# Designing a nanobody against a cupin: a worked mutation series

The target is Cupin from the bacterium *Marinigracilibium pacificum*, possibly one domain of a longer protein. Cupins are a large family built around a small beta-barrel.

Target: MHRNDKYSEMSKGTVLILDKIVEYTSSAVNKKTIIKKNTGNITAISFDRGEELTQNSLPFDTFIQVMDGKTEVTIDKKSSKLLKGEAIIIPAHSLYTIKASDERCKIIAIIIKSGYENLSLN

The binder is a nanobody, a single antibody domain that usually grips its target through three loops, CDR1 to CDR3. Residues are numbered sequentially along each chain.

Starting design: QVQLQESGGGLVQAGGSLRLSCAASGITVSNFNTAWYRQTPGKQRERIAIIFLGNFIRYVDSVKGRFTISRDDAKNTMYLQMNSLIPEDTAVYYCNLRHNGILGTIDFWGRGTQVTVSS

In silico complex, binder last:
Amino acid sequence: MHRNDKYSEMSKGTVLILDKIVEYTSSAVNKKTIIKKNTGNITAISFDRGEELTQNSLPFDTFIQVMDGKTEVTIDKKSSKLLKGEAIIIPAHSLYTIKASDERCKIIAIIIKSGYENLSLN
Amino acid sequence: QVQLQESGGGLVQAGGSLRLSCAASGITVSNFNTAWYRQTPGKQRERIAIIFLGNFIRYVDSVKGRFTISRDDAKNTMYLQMNSLIPEDTAVYYCNLRHNGILGTIDFWGRGTQVTVSS
């Protein structure tokens, strides 16, 4: 397995500039894994203007923080606009959309996975 | 197994119209972003039209006003209506189903259909 797989973790012990982890690409959503463990993930995501990501329901809460630009997060048909530095917690089992409407944006997404949360879903 | 089958391509005179279809089996198109891409030799594949899961539609500027993407969920089929064709529209056209989530991306691609626009 090659070390430059974009889904492998980033190198530890090196200073990161969060809004530089992932680059913008025309008409695309890009993702870069920062941390990937059985117990959670941290992912940097960039959105070109007009791009969106819709996530089917997950059995985990998701923390979203805007690193650059601004975004619209829709959770079960309720929309919130987030500016740089603002964050939102998307509850488990929600359908949500993250959209870069008028301006491109970058976010950090954090998912904490718990064995007890998985069990309570059953 | 998932299969995407494009049809409707061919040779057409400039100013003419074509309608591309993409029938899906083994998968439900309404659970995905549905998109059309095109590719000319020596260039990277370009997304030209998309229906996001939220039912918002976006086009690249070069086809806006001339092309219309649509989806028939009952027939599990997506379409690209192509009007006012110009020689620069000559390409192989691909349908795409994509689930683009935080934890990963799942893509399905059709085999492509040739569209050739003669002057």

Everything below is computed, not measured: a model builds each interface, and its effect on binding is predicted from that model.

The starting design lies mostly across target strands, using CDR2 and CDR3. In CDR2, Phe52 rests on target Glu51 and Glu52, Leu53 on Thr54, and Arg58 forms a salt bridge with Glu51. Framework residue Arg47 also pairs with Glu51. In CDR3, Ile102 sits among target Ile45, Leu53, Tyr96, Ala109 and Ile111, with Leu103 beside it against Asn41, Leu58 and Ile111. Binder residues Asn100, Gly101, Gly104 and Thr105 all hydrogen-bond to target Lys31. This design is the first running best.

## 1. Leucine 103 to phenylalanine

This mutant comes out behind in the prediction, so the running best is unchanged. Leu103 in CDR3 lies against target Asn41, Leu58 and Ile111. With phenylalanine, the model no longer settles on a dependable interface, so there are no new contacts to read. Phenylalanine is bulkier than leucine, and a space that suits leucine may not admit it easily.

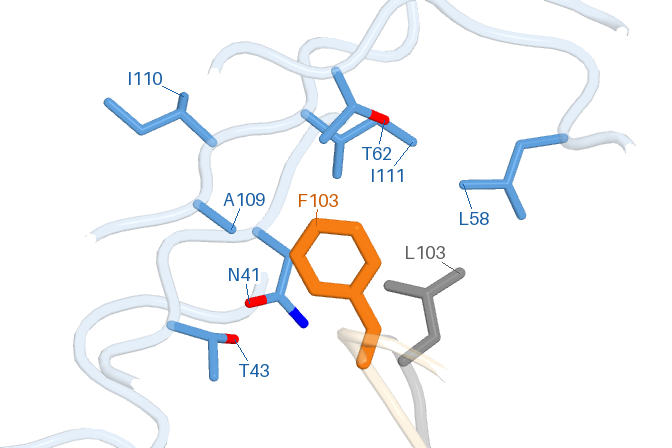
Leucine 103 to phenylalanine, with target Asn41, Leu58 and Ile111 among the residues drawn; the old side chain is gray, the new one orange and the target blue. In every panel, a dashed line is a polar contact in that particular model; the description keeps to bonds found in a majority of the models.

## 2. Glycine 54 to serine

The modelled interaction gets much stronger, and serine 54 is carried forward into a new running best. Gly54 sits in CDR2 close to target Glu52 but has no side chain to offer it. Serine adds a small hydroxyl that hydrogen-bonds to Glu52. A short polar group facing an acid is sensible chemistry, and that new bond probably accounts for at least part of the gain.

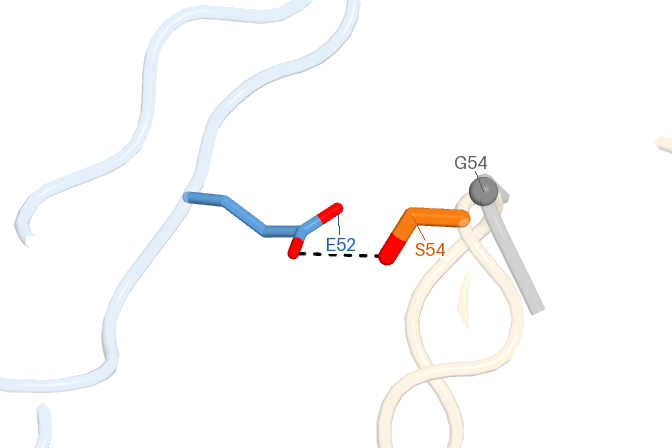
Glycine 54 to serine, with target Glu52.

## 3. Serine 54 to glycine, arginine 58 to tryptophan, isoleucine 102 to leucine

Predicted binding falls sharply for this triple mutant, and the running best stands. Before the change, Ser54 hydrogen-bonds to target Glu52. Arg58 forms salt bridges with Asp48 and Glu51 and hydrogen-bonds to the backbone of Arg49. Ile102 fills the greasy patch of Ile45, Leu53, Tyr96 and Ala109, while its backbone bonds to Gln55. Afterward the model gives no trustworthy interface. The glycine mutation removes the serine hydroxyl, but the share owed to each mutation cannot be separated.

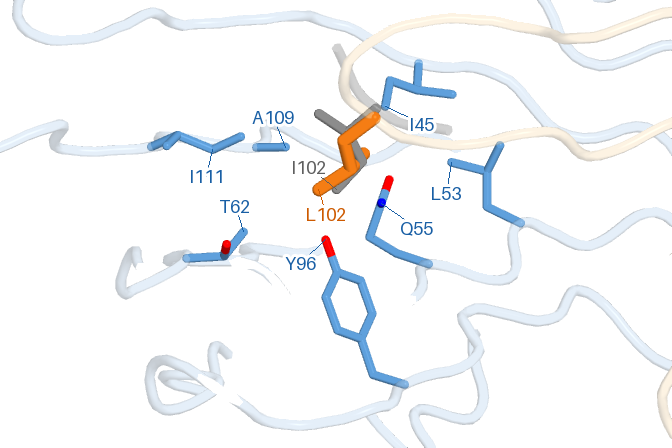
Isoleucine 102 to leucine, with target Ile45, Leu53, Tyr96 and Ala109 among the residues drawn.

## 4. Arginine 58 to tryptophan

On its own, this mutation makes the modelled interaction weaker, and it is not kept. Arg58, in CDR2, has its positive charge between target Asp48 and Glu51 and also bonds to the backbone of Arg49. Trp58 loses all of this and only grazes Ser27. Tryptophan is large but uncharged, so it cannot answer the two acids, which may be part of the cost.

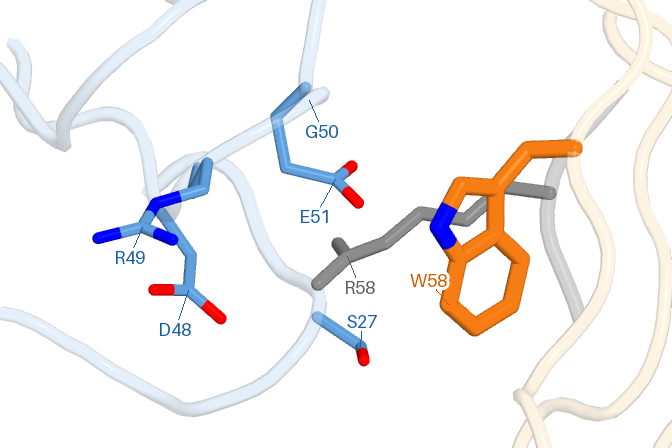
Arginine 58 to tryptophan, with target Ser27, Asp48, Arg49, Gly50 and Glu51.

## 5. Phenylalanine 52 to leucine, arginine 58 to glutamine, glycine 101 to glutamine

The prediction puts this mutant behind, so none of the three mutations is adopted. Leu52 keeps contact with target Glu52 but gives up Glu51. Gln58 rests on Gly50, without the salt bridges of Arg58. Gln101 keeps the backbone hydrogen bond to Lys31 and adds a side-chain bond to Gln55. Nearby, Ile102 gains Ile111, while Asn100 loses its bond to Lys31. Losing the charge at 58 could outweigh the gain at 101, but the mutations came together and this mutant cannot settle it.

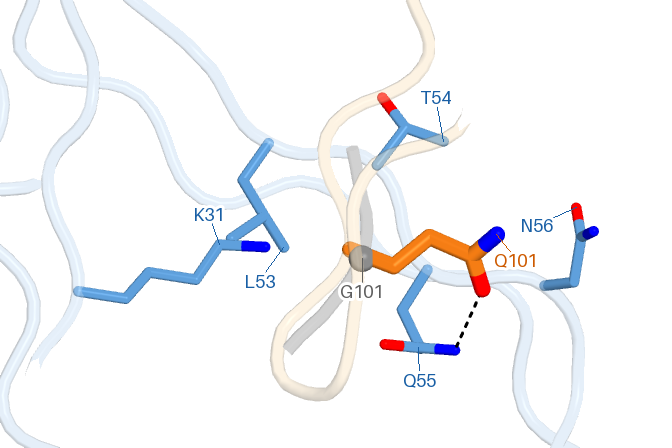
Glycine 101 to glutamine, with target Lys31, Leu53, Thr54, Gln55 and Asn56.

## 6. Phenylalanine 52 to leucine, histidine 99 to leucine, leucine 103 to phenylalanine

This combination also scores as a weaker binder in the model, and the running best stays put. Leu52 again keeps only target Glu52. His99 had hydrogen-bonded to the backbone of Thr54 and rested on Asn56; Leu99 sits on Gln55 instead. Phe103 touches more of the target than leucine did, reaching Thr43, Thr62 and Ala109. Meanwhile Ile102 loses Leu53 and Ala109, and its backbone bond moves from Gln55 to Tyr96. The bulk of Phe103 may disturb its neighbour, though the three mutations are not separated.

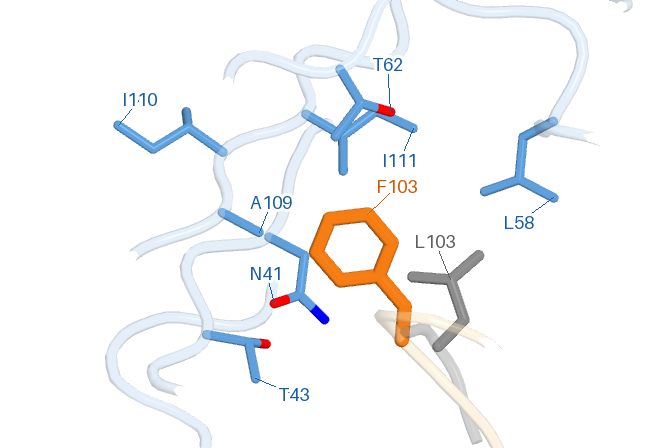
Leucine 103 to phenylalanine, with target Asn41, Thr43, Thr62, Ala109 and Ile111 among the residues drawn.

## 7. Phenylalanine 52 to isoleucine, serine 54 to asparagine, glycine 104 to valine

This mutant falls far behind in the prediction and is set aside. In the running best, Phe52 covers target Glu51 and Glu52, Ser54 hydrogen-bonds to Glu52, and Gly104 in CDR3 lies just within reach of Lys31. With all three changed, the model finds no reliable arrangement. Each new side chain differs in size or shape from the old one, but nothing here shows which is to blame.

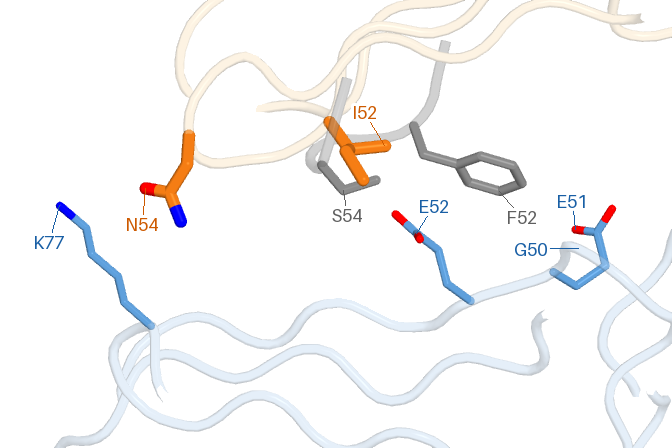
Phenylalanine 52 to isoleucine and serine 54 to asparagine, with target Gly50, Glu51, Glu52 and Lys77.

## 8. Isoleucine 102 to valine

Predicted binding is about the same, and isoleucine stays in the running best. Val102 still sits on target Ile45, Leu53 and Tyr96 and keeps the backbone hydrogen bond to Gln55; only the contact with Ala109 goes. Valine is slightly smaller but equally greasy and also branched, which probably explains why the patch accepts it.

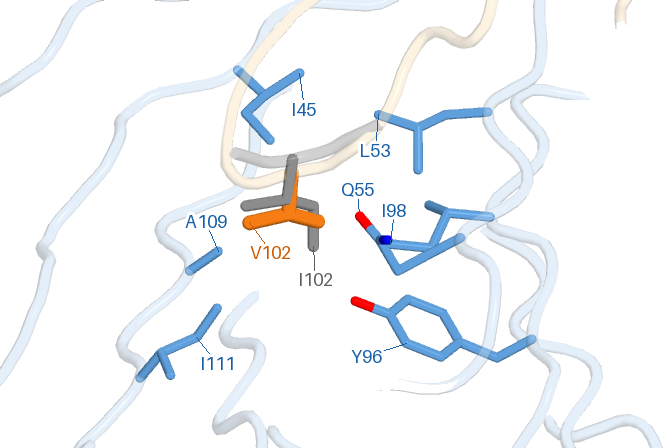
Isoleucine 102 to valine, with target Ile45, Leu53, Gln55, Tyr96 and Ala109 among the residues drawn.

## 9. Phenylalanine 52 to leucine, histidine 99 to leucine, glycine 101 to glutamate

The modelled interaction gets weaker, and nothing is carried forward. Leu52 loses target Glu51, and Leu99 rests on Thr54 without the hydrogen bond that His99 made to its backbone. Glu101 keeps the backbone bond to Lys31 and adds a side-chain bond to Gln55. Asn100 swaps its bond to Lys31 for a backbone-to-backbone one with Thr54, and also meets Leu53. With gains and losses on both sides, the contacts don't explain the result.

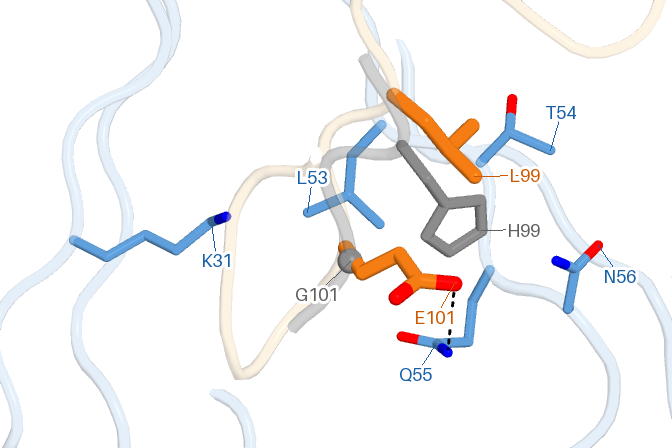
Glycine 101 to glutamate and histidine 99 to leucine, with target Lys31, Leu53, Thr54, Gln55 and Asn56.

## 10. Arginine 58 to tryptophan, histidine 99 to valine, isoleucine 102 to leucine

Here the predicted loss is large, and the running best remains in place. Trp58 again drops the salt bridges to target Asp48 and Glu51, and Val99 finds no lasting partner. Leu102 keeps its backbone bond to Gln55 and touches Ala109 and Ile111, but leaves Ile45, Leu53 and Tyr96. Asn100 also loses Lys31. Leucine is as greasy as isoleucine but shaped differently, which may matter in this patch; the shared blame remains unresolved.

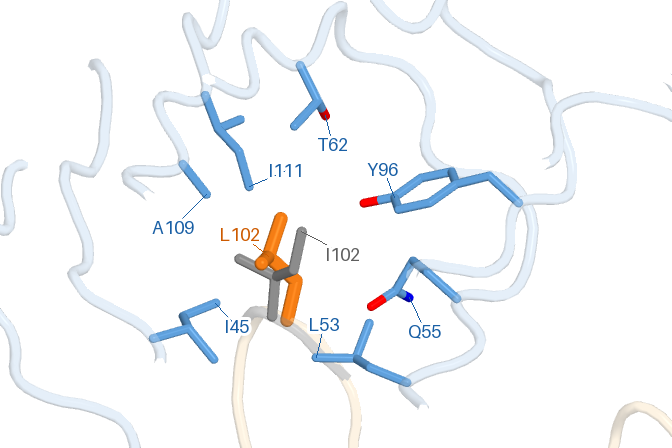
Isoleucine 102 to leucine, with target Ile45, Leu53, Tyr96, Ala109 and Ile111 among the residues drawn.

## 11. Phenylalanine 56 to tyrosine, histidine 99 to asparagine, leucine 103 to glutamine

This mutant is predicted to bind about as well as the running best, which is retained. Tyr56 stays against target Lys99, as Phe56 did. Asn99 loses both the Thr54 and Asn56 contacts. Gln103 gives up Leu58 but keeps Asn41 and Ile111, adding a hydrogen bond to Asn41. That polar match may offset some of what is lost, though the level result belongs to the whole set.

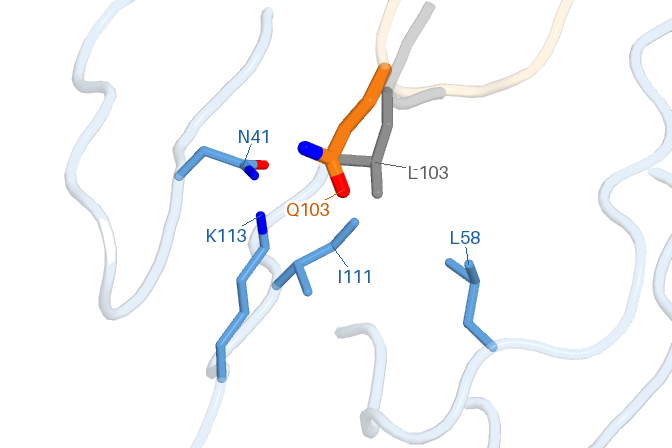
Leucine 103 to glutamine, with target Asn41, Leu58, Ile111 and Lys113.

## 12. Phenylalanine 56 to aspartate, arginine 98 to lysine, glycine 101 to glutamine

This mutant comes out ahead in the prediction, and all three mutations join serine 54 in the running best. Asp56 replaces a resting contact on target Lys99 with a salt bridge, despite lying near the like-charged Glu52. Residue 98, in CDR3, has no steady target contact before or after. Gln101 keeps the backbone bond to Lys31 and adds side-chain bonds to Gln55 and the backbone of Asn56. Arg58, however, loses its bonds to Glu51 and the Arg49 backbone. Opposite charges at 56 and Lys99 may help, but no single mutation can claim the gain.

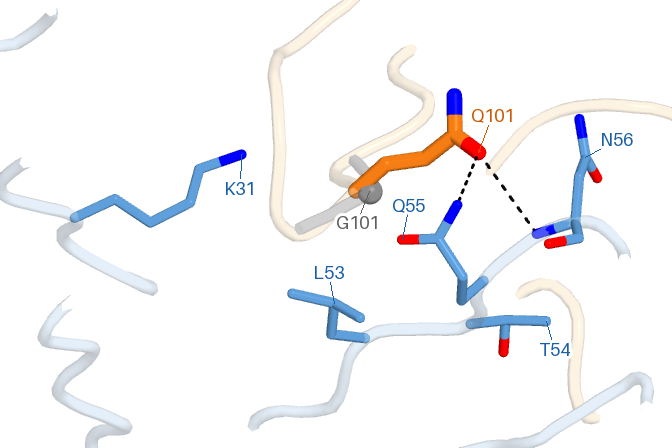
Glycine 101 to glutamine, with target Lys31, Leu53, Thr54, Gln55 and Asn56.

## 13. Arginine 58 to tryptophan

Retested in the new background, this mutation again yields a weaker modelled interaction, and arginine stays. Arg58 now sits on target Gly50, near the like-charged Arg49, with no salt bridge. Trp58 moves to Ser27, and Gln101 loses its bond to the Asn56 backbone. A lost salt bridge cannot explain this drop, and the contacts offer no clear alternative.

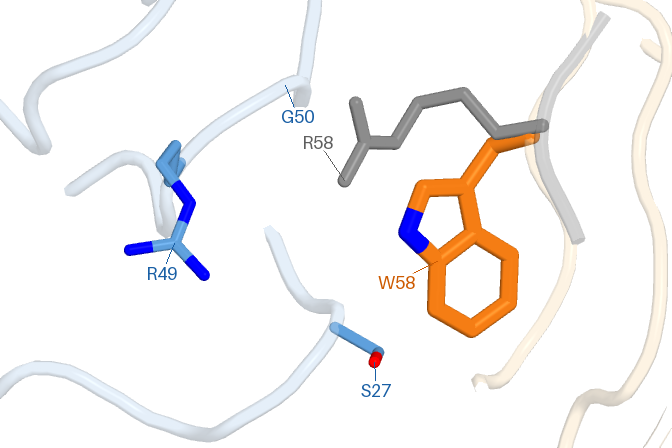
Arginine 58 to tryptophan, with target Ser27, Arg49 and Gly50.

## 14. Leucine 53 to serine

The prediction places this mutant behind, and leucine 53 is kept. In CDR2, Leu53 rests on target Thr54; Ser53 hardly reaches it. Serine is smaller and more polar, so the likely cost is lost greasy contact.

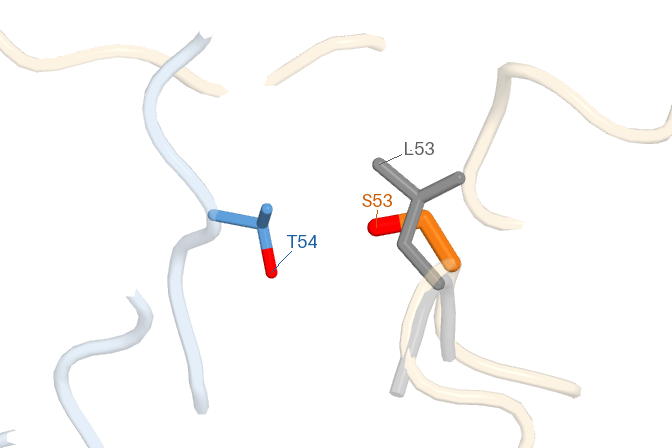
Leucine 53 to serine, with target Thr54.

## 15. Isoleucine 102 to glutamine

Predicted binding drops by a large margin, and the running best is untouched. Gln102 keeps the backbone bond to target Gln55 and gains a hydrogen bond to Asn41, along with contacts to Thr43 and Ile111. In return it abandons Ile45, Leu53 and Tyr96, and the neighbouring residues Asn100, Gln101 and Leu103 each lose a contact. A polar side chain is probably a poor substitute in such a greasy patch.

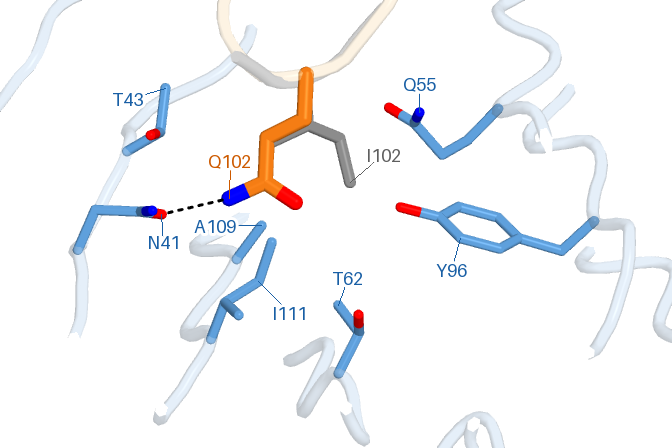
Isoleucine 102 to glutamine, with target Asn41, Thr43, Gln55, Tyr96, Ala109 and Ile111 among the residues drawn.

## 16. Asparagine 55 to glycine

The two designs are level in the prediction, and asparagine remains. Residue 55 lies in CDR2 but has no steady target contact with either side chain, so there is little for the mutation to disturb.

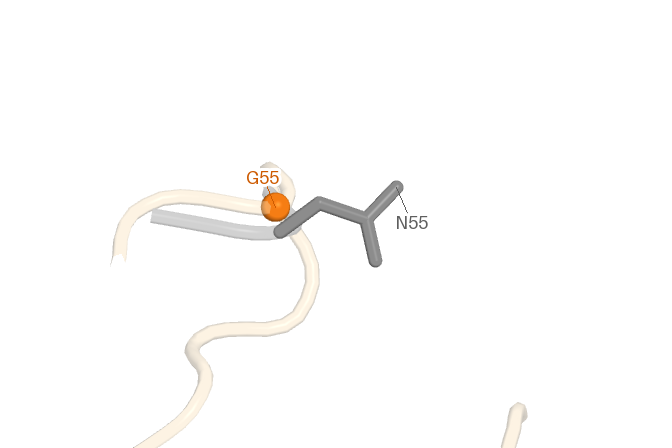
Asparagine 55 to glycine, with no target residue close enough to be drawn.

## 17. Asparagine 100 to glutamate

Modelled binding is essentially unchanged, and the running best keeps asparagine. Asn100, in CDR3, touches target Val29 and hydrogen-bonds to Lys31. Glu100 keeps Val29, adds Leu53 and turns the hydrogen bond into a salt bridge. Either side chain gives Lys31 a suitable partner, which may be why the exchange is neutral.

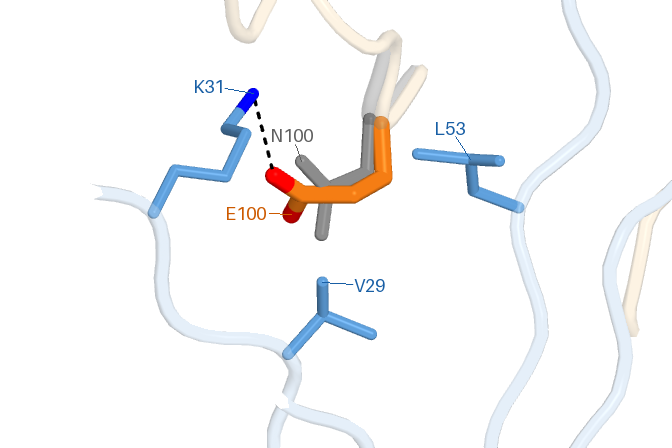
Asparagine 100 to glutamate, with target Val29, Lys31 and Leu53.

## The final design

The overall best is the mutant from section 12. It differs from the start by glycine 54 to serine, phenylalanine 56 to aspartate, arginine 98 to lysine and glycine 101 to glutamine, and is predicted to bind far better than the starting design.

Final design: QVQLQESGGGLVQAGGSLRLSCAASGITVSNFNTAWYRQTPGKQRERIAIIFLSNDIRYVDSVKGRFTISRDDAKNTMYLQMNSLIPEDTAVYYCNLKHNQILGTIDFWGRGTQVTVSS

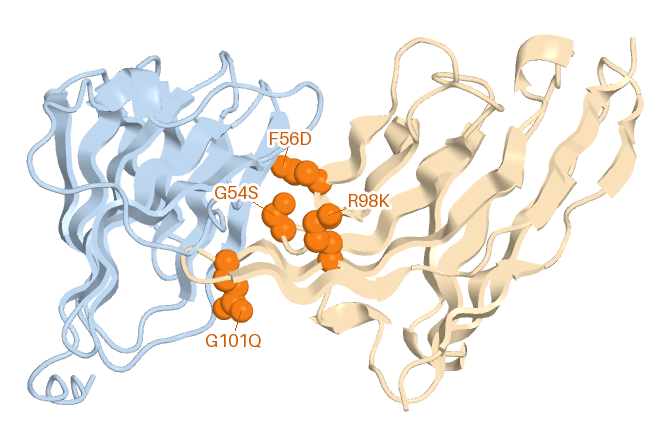
The whole final complex, with the target pale blue, the binder pale orange and the side chains that differ from the start as orange spheres.

## What this target wants from a binder

The predictions favor a greasy anchor at position 102, facing target Ile45, Leu53, Tyr96 and Ala109. Isoleucine and valine serve about equally; glutamine costs a great deal, and leucine appears only in mutants that fare badly with other changes. Next door, position 103 suits leucine. Phenylalanine is best avoided, while glutamine is tolerated in one combination.

In CDR2, position 54 favors a small hydroxyl beside Glu52, and position 53 favors leucine against Thr54. Position 58 favors arginine: tryptophan loses ground alone in two backgrounds, though lost salt bridges cannot be the whole reason.

Aspartate 56 facing Lys99 and glutamine 101 facing Gln55 and Asn56 are promising, but they arrived together with lysine 98, and glutamine 101 also appears in a weaker combination. Position 100 accepts asparagine or glutamate opposite Lys31, and position 55 seems free to vary. Positions 52, 99 and 104 changed only in company, so their preferences remain open.

The broader lesson is to match each patch: greasy against greasy, and polar or oppositely charged groups beside Glu52, Lys31 and Lys99. New contacts alone are no guarantee, since several mutants gain some and are still predicted to bind less well.